# Substitutions in an antibody Fv directed at a Knr4/Smi1-like protein

The binder covered a largely helical surface of a Knr4/Smi1-like domain-containing protein, together with a short strand and neighbouring loops. All structures and binding effects described here came from computation, and none was measured.

Target sequence: MNKNKLINLINENKEPDDFTGGVDERQINLVQDTLNLKLPESYKWFLSNYGSGGLFGVDILGIAKSNIATVIIETESYRNLGINDNLVVIEDIDEYAYCLDTSKMASNECPVIAWDKQTGLDDYNTAENFYEFLYQRLQDAKEAWEEDF

Starting Fv: VH: DVQLQESGPSLVKPSQTLSLTCSVTGDSVTNFYWSWIRKFPGNRLEYMGYVRYDGSTSYNPSLKSRISITRDTSKNQYYLDLNSVTTEDTATYYCANLRRYYWGQGTLVTVSA VL: DIVLTQSPATLSVTPGNSVSLSCRASQSVDFYLHWYQQKSHESPRLLIKYIFLQDSGIPSRFRGRGRGTRFRLSINSVETEDFGMYFCQQLYTPLPTFGGGTKLEIK

Modelled complex:
């Protein structure tokens, strides 16, 4: 499954300070209450085990133990810019903000979409769930990273 | 696009029940936290309680024996009942959603004999 | 219960001058601290969310800062439309609480 491949990929490549560290259920529930939505189990797993961060230049928004919930701040910032209230911003890159689309939650998972910063379009599915999204992101980033040896 | 509007009596006698309605348009009462807040003469704000998207409620402990917040999802409304009022319950009452930052216009309720 | 203590209770200022309003929490509210403005006969208007994040359409002269238990709202170059009540509010606990307010009035 993509989860096991993701765990192996992270464990084989992570260095100190790549991730801020996992947070407890209370902090995760506070994010859900604050944003007034349910998070998919895959992203809650990431928060619980890693908090926020990533590898190879990929930086996933989440919860830092140091009192910064980047997923809240960035999602609220994009809500000021008109993003749908059911979207959770998990990575902000050049042309896109990658978002969990909680309006399409099924079996405690939801797709990841790319919100187009230029047009405001939000109908572009990039992955079926967060596990698939993060695995693909890290694999692609790892390949690009290794080319620069 | 989201509007909250309070309705109900502007005058209530001591020992009676104050009953208010919040009508919500542009959003569903099943989606968020829906709250009642009041402002006393002298400008102090007091959070009274909420009904949550799953139907659960939570109330300010100072009001817990007297307060009830309910909803009717078919009418897209939620309600405040405050029992056994006294003149100290005179205030402007607001319906609000503090997580999405929606406020009603407020309605002044005077408790007087 | 988290008590929010605002000071001063009343702040008199000549338009064009800058002011700073204080909010102190009885225990940590992490970053879940918001600021509201309320003018006479109006509903509260959100100014600042999460200590620093200006709400949509709020003038840049309103700035928030703080951490944990101590928070401030600064208003640079106060305008006549800024007079009214200012409240801090926490959402850290399941039941939110408000500060007692600061009245900003013309000197």
């Amino acid at each position: 499954m993509n989860k096991n491949k993701l765990i192996n990929l992270i464990n084989e490549n992570k260095e100190p300070d790549d991730f801020t560290g996992g947070v407890d259920e209370r902090q995760i529930n506070l994010v859900q209450d604050t944003l007034n939505l349910k998070l998919p189990e895959s992203y809650k797993w990431f928060l619980s085990n890693y908090g926020s961060g990533g590898l190879f230049g990929v930086d996933i928004l989440g919860i830092a133990k140091s009192n910064i919930a980047t997923v809240i701040i960035e999602t609220e910032s994009y809500r000021n810019l008109g993003i749908n209230d059911n979207l959770v911003v998990i990575e902000d890159i050049d042309e896109y903000a990658y978002c969990l689309d909680t309006s399409k939650m099924a079996s405690n998972e939801c797709p990841v979409i790319a919100w187009d910063k230029q047009t405001g379009l939000d109908d572009y599915n990039t992955a079926e769930n967060f596990y698939e999204f993060l695995y693909q992101r890290l694999q692609d980033a790892k390949e690009a990273w290794e080319e620069d040896f | 696009d989201v509007q909250l509007q309070e309705s109900g009596p502007s005058l209530v006698k001591p020992s009676q029940t104050l009953s208010l309605t919040c009508s919500v348009t542009g959003d569903s009462v099943t989606n968020f936290y829906w709250s009642w807040i009041r402002k006393f003469p002298g400008n102090r704000l007091e959070y009274m309680g909420y009904v949550r998207y799953d139907g659960s409620t939570s109330y300010n402990p100072s009001l817990k024996s007297r307060i009830s917040i309910t909803r009717d999802t078919s009418k897209n409304q939620y309600y405040l009942d405050l029992n056994s009022v006294t003149t100290e319950d005179t205030a402007t009452y607001y319906c609000a959603n503090l997580r999405r930052y929606y406020w009603g216009q407020g309605t002044l309720v005077t408790v007087s004999a | 219960d988290i008590v929010l203590t605002q000071s001063p209770a009343t702040l008199s200022v000549t338009p064009g001058n800058s002011v700073s309003l204080s909010c102190r929490a009885s225990q940590s509210v992490d970053f879940y601290l918001h600021w509201y403005q309320q003018k006479s006969h109006e509903s509260p208007r959100l100014l600042i969310k999460y200590i620093f994040l200006q709400d949509s359409g709020i003038p840049s002269r309103f700035r928030g800062r703080g951490r944990g238990t101590r928070f401030r709202l600064s208003i640079n170059s106060v305008e006549t439309e800024d007079f009214g009540m200012y409240f801090c509010q926490q959402l850290y606990t399941p039941l939110p609480t408000f500060g007692g307010g600061t009245k900003l009035e013309i000197k």

Residues are numbered sequentially along each chain. Binder residues are labelled heavy-chain or light-chain, and unlabelled residues belong to the target. One helical stretch presented L30, D33 and T34, followed by a loop carrying N36. Another presented I72, I73, E76 and N80, with strand residues N67 to A69 just before it. Each candidate was made from the parent sequence, meaning the best design up to that point.

## The light chain opposite E76

Light-chain L53->R, in CDR-L2, was predicted to be strongly affinity-reducing. The leucine had rested against E76, whereas the arginine candidate could not be placed reliably on the target. Arginine might seem a natural partner for glutamate, but E76 already formed a salt bridge with light-chain K49, and a long, charged neighbour may have been hard to accommodate.

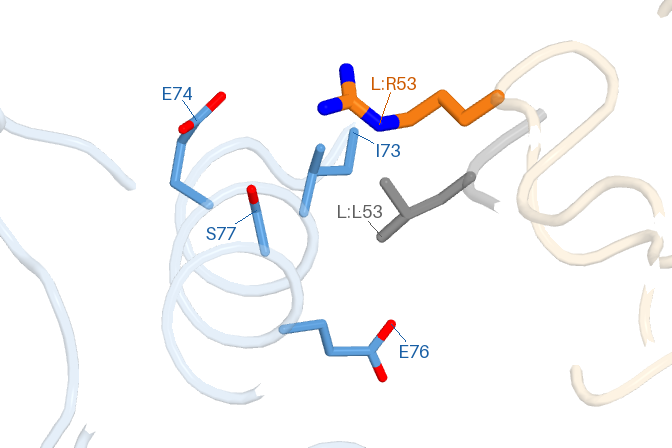
Light-chain L53->R near I73, E74, E76 and S77, with the old side chain gray, the new one orange and target residues blue. Only one of the repeated predictions is pictured each time, with dashes for its possible hydrogen bonds; the text follows the consensus of the predictions, so the two can differ.

The light-chain Y50->F mutant showed enhanced predicted binding. This CDR-L2 tyrosine had lain against T34, I72, I73 and E76 and hydrogen-bonded to E76. Phenylalanine gave up the bond but kept the packing. The ring therefore seemed to be the useful part, and the hydroxyl may not have repaid the cost of shedding water beside a largely nonpolar patch. The candidate became the parent sequence.

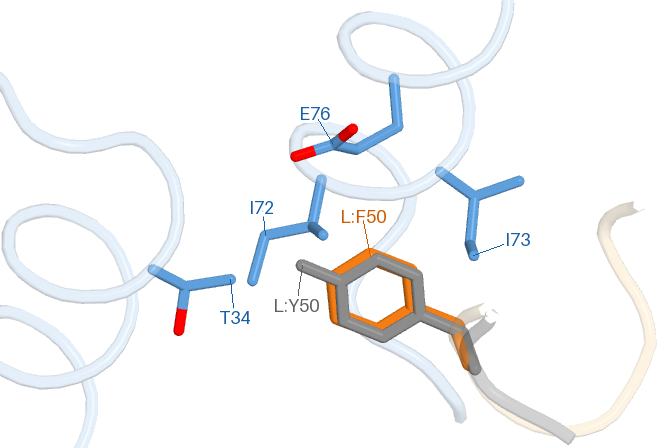
Light-chain Y50->F among T34, I72, I73 and E76.

Judged against this new parent, light-chain L53->R had a far looser predicted hold on the target. The leucine's contact with E76 again gave way to an uncertain binding arrangement, so removing the nearby hydroxyl had not made arginine acceptable.

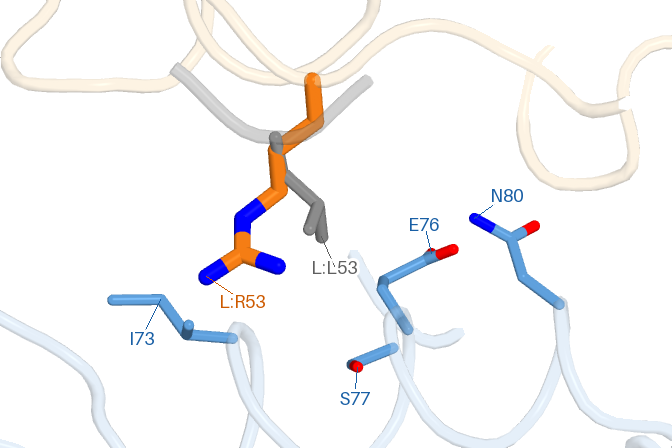
Light-chain L53->R beside I73, E76, S77 and N80.

## Around D33 and N36

The outcome of heavy-chain D27->L for predicted engagement was essentially no change. Neither side chain at this CDR-H1 position made lasting contact with the target. Elsewhere, heavy-chain F32 lost its contact with L37, heavy-chain R99 its packing against D33, and heavy-chain R100 its hydrogen bond to the N36 backbone, without evident cost. The substitution was not kept.

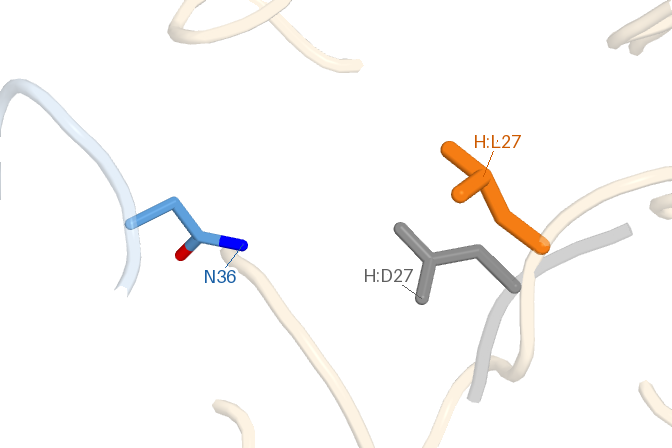
Heavy-chain D27->L shown with N36.

Heavy-chain Y33->F/light-chain P96->L was examined next, and predicted binding was enhanced. In CDR-H1, phenylalanine stayed against D33 but lacked the tyrosine's hydrogen bond to it. In CDR-L3, neither proline nor leucine touched the target consistently, so any effect there was presumably indirect. The contacts did not explain the gain, and neither substitution could be credited alone. Both entered the parent sequence.

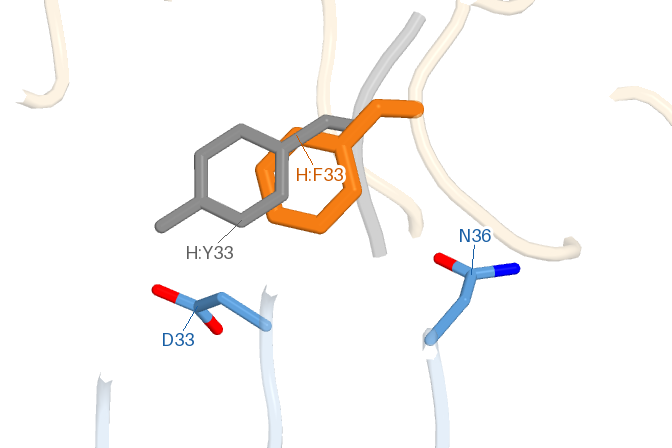
Heavy-chain Y33->F beside D33 and N36.

## From the strand to N80

In comparison to the parent sequence, light-chain F31->L/L53->N showed a large loss of predicted affinity. The CDR-L1 phenylalanine had spanned I68, A69, I72 and I73, and the CDR-L2 leucine had met E76 and S77. With a smaller side chain at one site and a polar one at the other, no dependable complex emerged. Reduced nonpolar packing was a plausible cause, although this candidate could not separate the two effects.

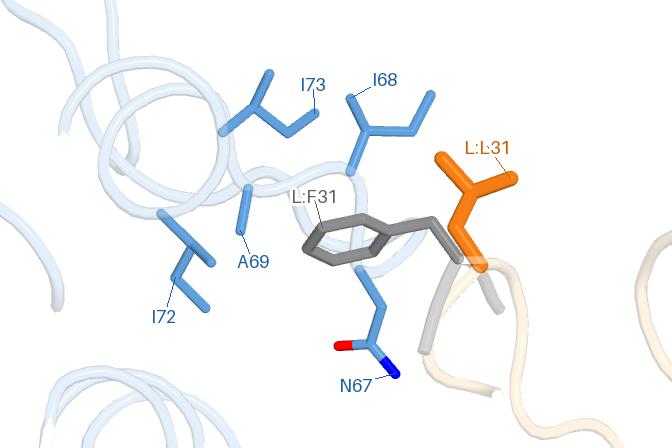
Light-chain F31->L opposite N67, I68, A69, I72 and I73.

Light-chain K49->F was classed by the prediction as strongly affinity-reducing. Although a framework residue, the lysine had lain along E76, formed a salt bridge with it, and hydrogen-bonded to both its backbone and N80. Phenylalanine could supply neither the charge nor the hydrogen bonds, which probably explained why the candidate found no well-defined position on the target.

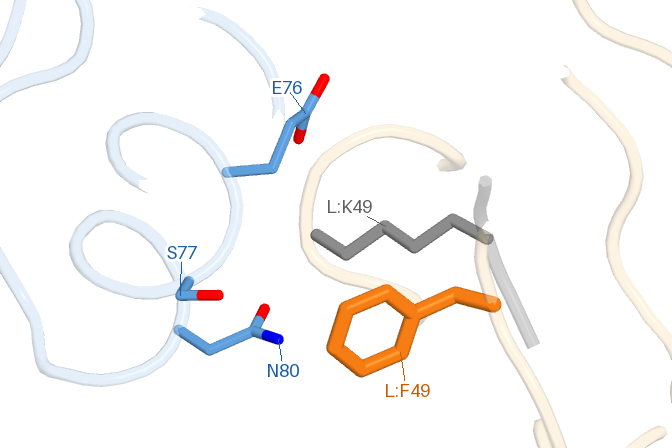
Light-chain K49->F facing E76, S77 and N80.

For the light-chain D30->I mutant, computed binding was enhanced. The CDR-L1 aspartate had only grazed N67, whereas isoleucine settled against both N67 and I68. A branched nonpolar side chain apparently suited this strand better than a carboxylate with no charged partner, even though light-chain F50 lost contact with I73. The substitution was carried into the parent sequence.

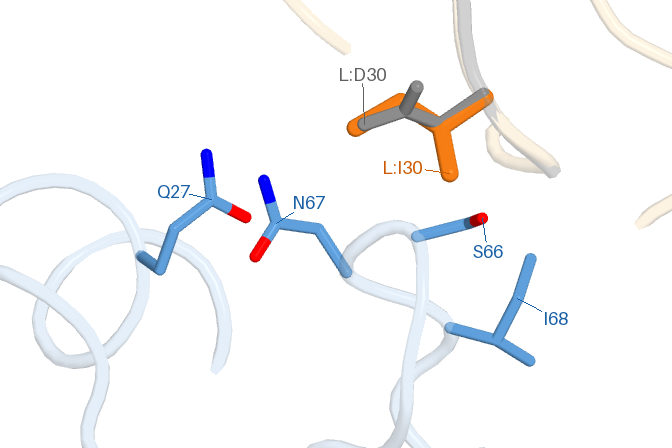
Light-chain D30->I near Q27, S66, N67 and I68.

Against that parent, the modelled hold of heavy-chain Y101->F/light-chain F50->P was far looser. The CDR-H3 tyrosine had made only marginal contact with E76, but light-chain F50 had covered T34, I72 and E76. The candidate's placement was too uncertain to assign new contacts. Proline removed the aromatic ring and could have distorted CDR-L2, making it the likelier cause, though it was not tested alone.

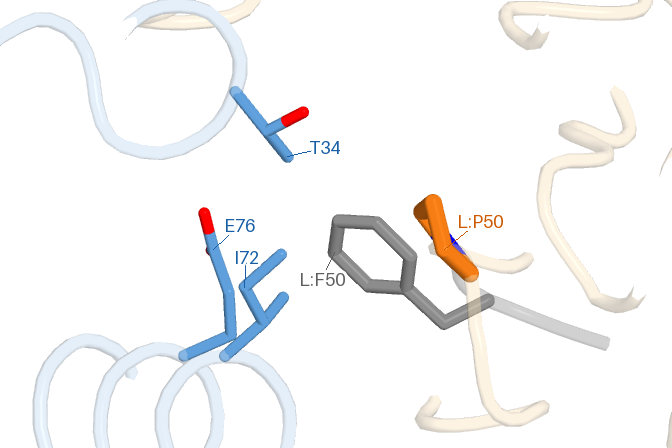
Light-chain F50->P with T34, I72 and E76, the candidate laid onto the parent's pose.

## Arginines of CDR-H2 and CDR-H3

The outcome of heavy-chain R52->Y for predicted engagement was a large loss. The CDR-H2 arginine had no persistent target contact. The tyrosine reached L30 and N67, but with the Fv sitting differently on the target. These contacts thus belonged to another, apparently poorer, arrangement and were not simple additions to the existing interface.

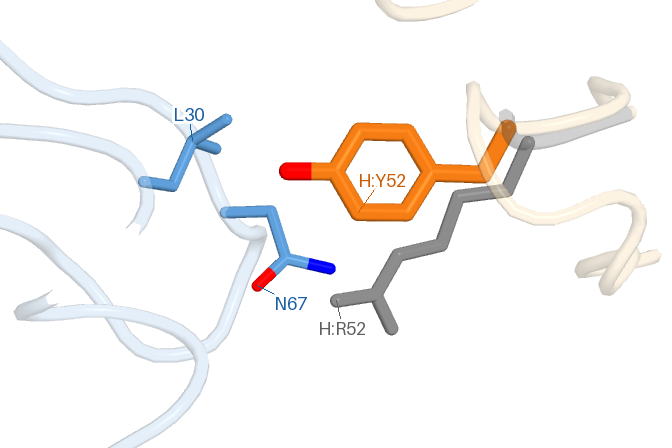
Heavy-chain R52->Y with L30 and N67, the parent binder laid onto the new pose.

When heavy-chain R100->Y was examined, predicted binding was greatly diminished. This CDR-H3 arginine had contacted N36 and D85, hydrogen-bonded to the backbone of each, and formed a salt bridge with D85. Tyrosine would have eased any repulsion from nearby R79, but it could not reproduce that network, and no convincing complex was obtained. The pairing with D85 and the backbone bonds seemed to outweigh the neighbouring like charge.

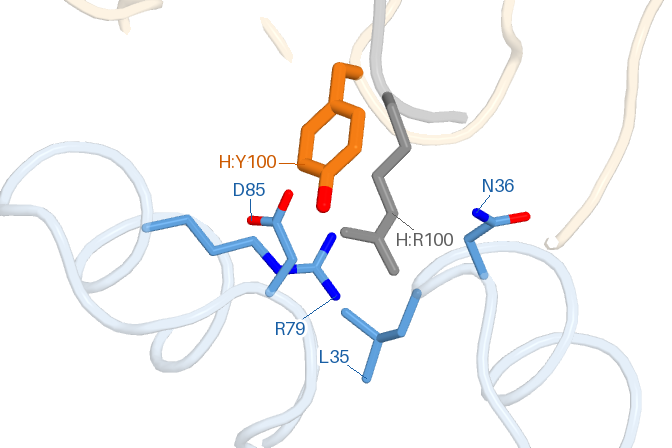
Heavy-chain R100->Y with L35, N36, R79 and D85, the candidate laid onto the parent's pose.

## Light-chain contacts along both helices

Compared with the parent sequence, the binder carrying light-chain L53->I showed about the same predicted affinity. Isoleucine leaned on I73 instead of E76 and S77, and light-chain S56 exchanged its packing against N80 for a hydrogen bond to that residue's backbone. Together with the arginine and asparagine candidates, this suggested a preference for a medium-sized nonpolar side chain, with some latitude in shape. Leucine was retained.

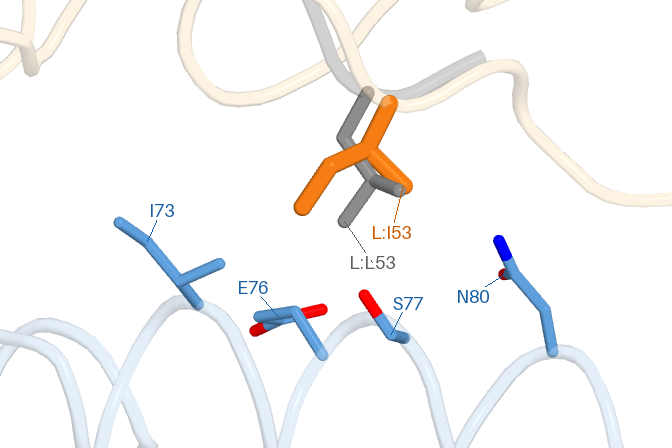
Light-chain L53->I beside I73, E76, S77 and N80.

Light-chain K49->L was predicted to reduce affinity sharply. Leucine only brushed E76, and the lysine's salt bridge and hydrogen bonds were gone. Light-chain F52 also lost contact with I73, and light-chain S56 with N80. Since aromatic and aliphatic replacements both fared badly, the charged amino group was probably what this position needed.

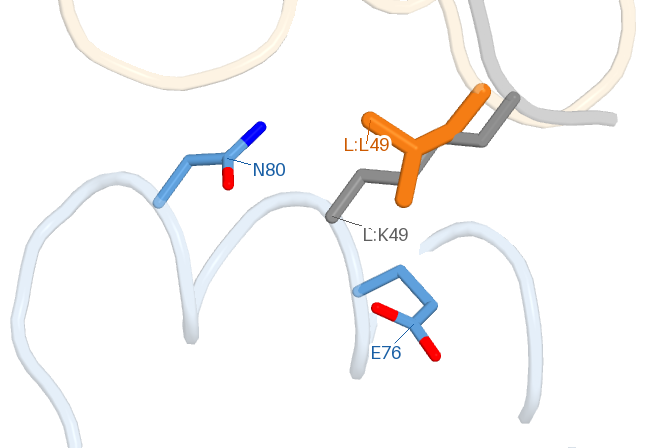
Light-chain K49->L opposite E76 and N80.

In the light-chain S56->T/Y92->W mutant, computed binding was diminished. In CDR-L2, threonine hydrogen-bonded to N80, which serine had simply lain against. In CDR-L3, tryptophan kept the tyrosine's packing with R26 and L30 and added Q27, but its hydrogen bond to R26 now involved backbone. Heavy-chain R99 also gained contact with D33. These added contacts did not account for the loss, which could not be assigned to either substitution, and neither was kept.

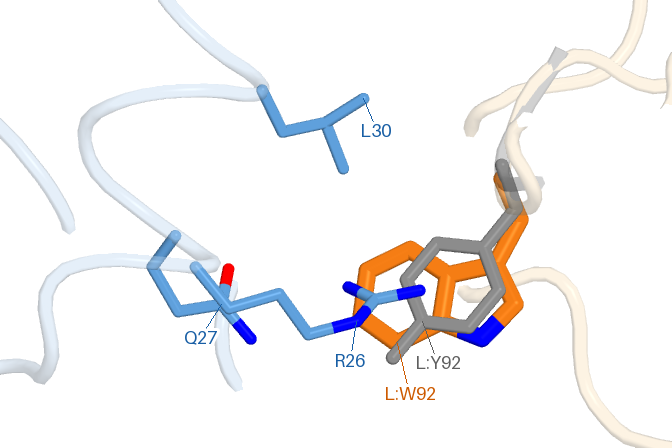
Light-chain Y92->W against R26, Q27 and L30.

Judged against the parent sequence, light-chain F31->L alone had a looser predicted hold. Leucine still touched I68, A69 and I73 but no longer reached I72, while light-chain F50 regained I73. The larger ring appeared to cover this hydrophobic patch more completely, and it was retained. The loss was milder than with light-chain F31->L/L53->N, hinting that asparagine had added to that result, although the parents differed.

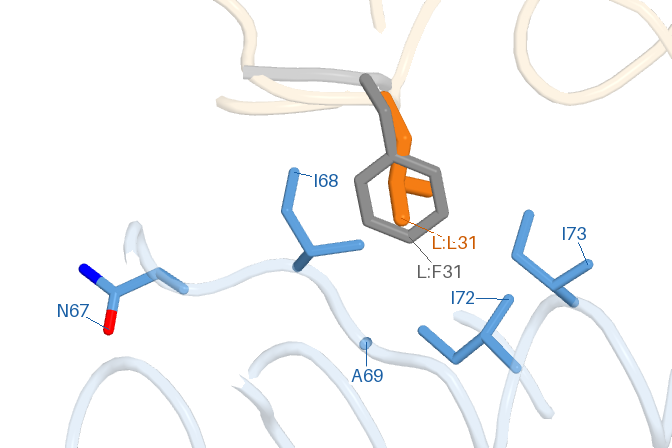
Light-chain F31->L over N67, I68, A69, I72 and I73.

## The interface as a whole

The best design carried heavy-chain Y33->F and light-chain D30->I/Y50->F/P96->L. It was predicted to bind far better than the starting Fv, and its interface was modelled with confidence.

Final Fv: VH: DVQLQESGPSLVKPSQTLSLTCSVTGDSVTNFFWSWIRKFPGNRLEYMGYVRYDGSTSYNPSLKSRISITRDTSKNQYYLDLNSVTTEDTATYYCANLRRYYWGQGTLVTVSA VL: DIVLTQSPATLSVTPGNSVSLSCRASQSVIFYLHWYQQKSHESPRLLIKFIFLQDSGIPSRFRGRGRGTRFRLSINSVETEDFGMYFCQQLYTPLLTFGGGTKLEIK

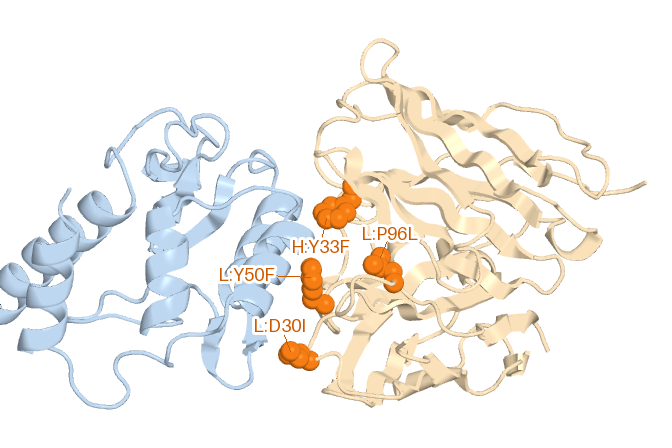
The final complex, with the target pale blue, the binder pale orange and side chains that differ from the start shown as orange spheres.

The predictions favored nonpolar coverage of the strand and the adjoining helical surface: isoleucine at light-chain 30 against N67 and I68, phenylalanine at light-chain 31 across I68, A69, I72 and I73, and phenylalanine at light-chain 50 over T34, I72 and E76. Leucine or isoleucine suited light-chain 53. Light-chain Y32 and Y92 covered L30, though neither was varied alone, and heavy-chain F33 and light-chain L96 were supported only as a pair.

The predictions also favored two positively charged anchors, light-chain K49 for E76 and N80 and heavy-chain R100 for D85 and N36. They argued against replacing either with a hydrophobic or aromatic residue, placing arginine at light-chain 53, shrinking the ring at light-chain 31, or introducing tyrosine at heavy-chain 52. Proline at light-chain 50 was also suspect. Extra contacts or hydrogen bonds were not in themselves a reliable guide to better predicted binding.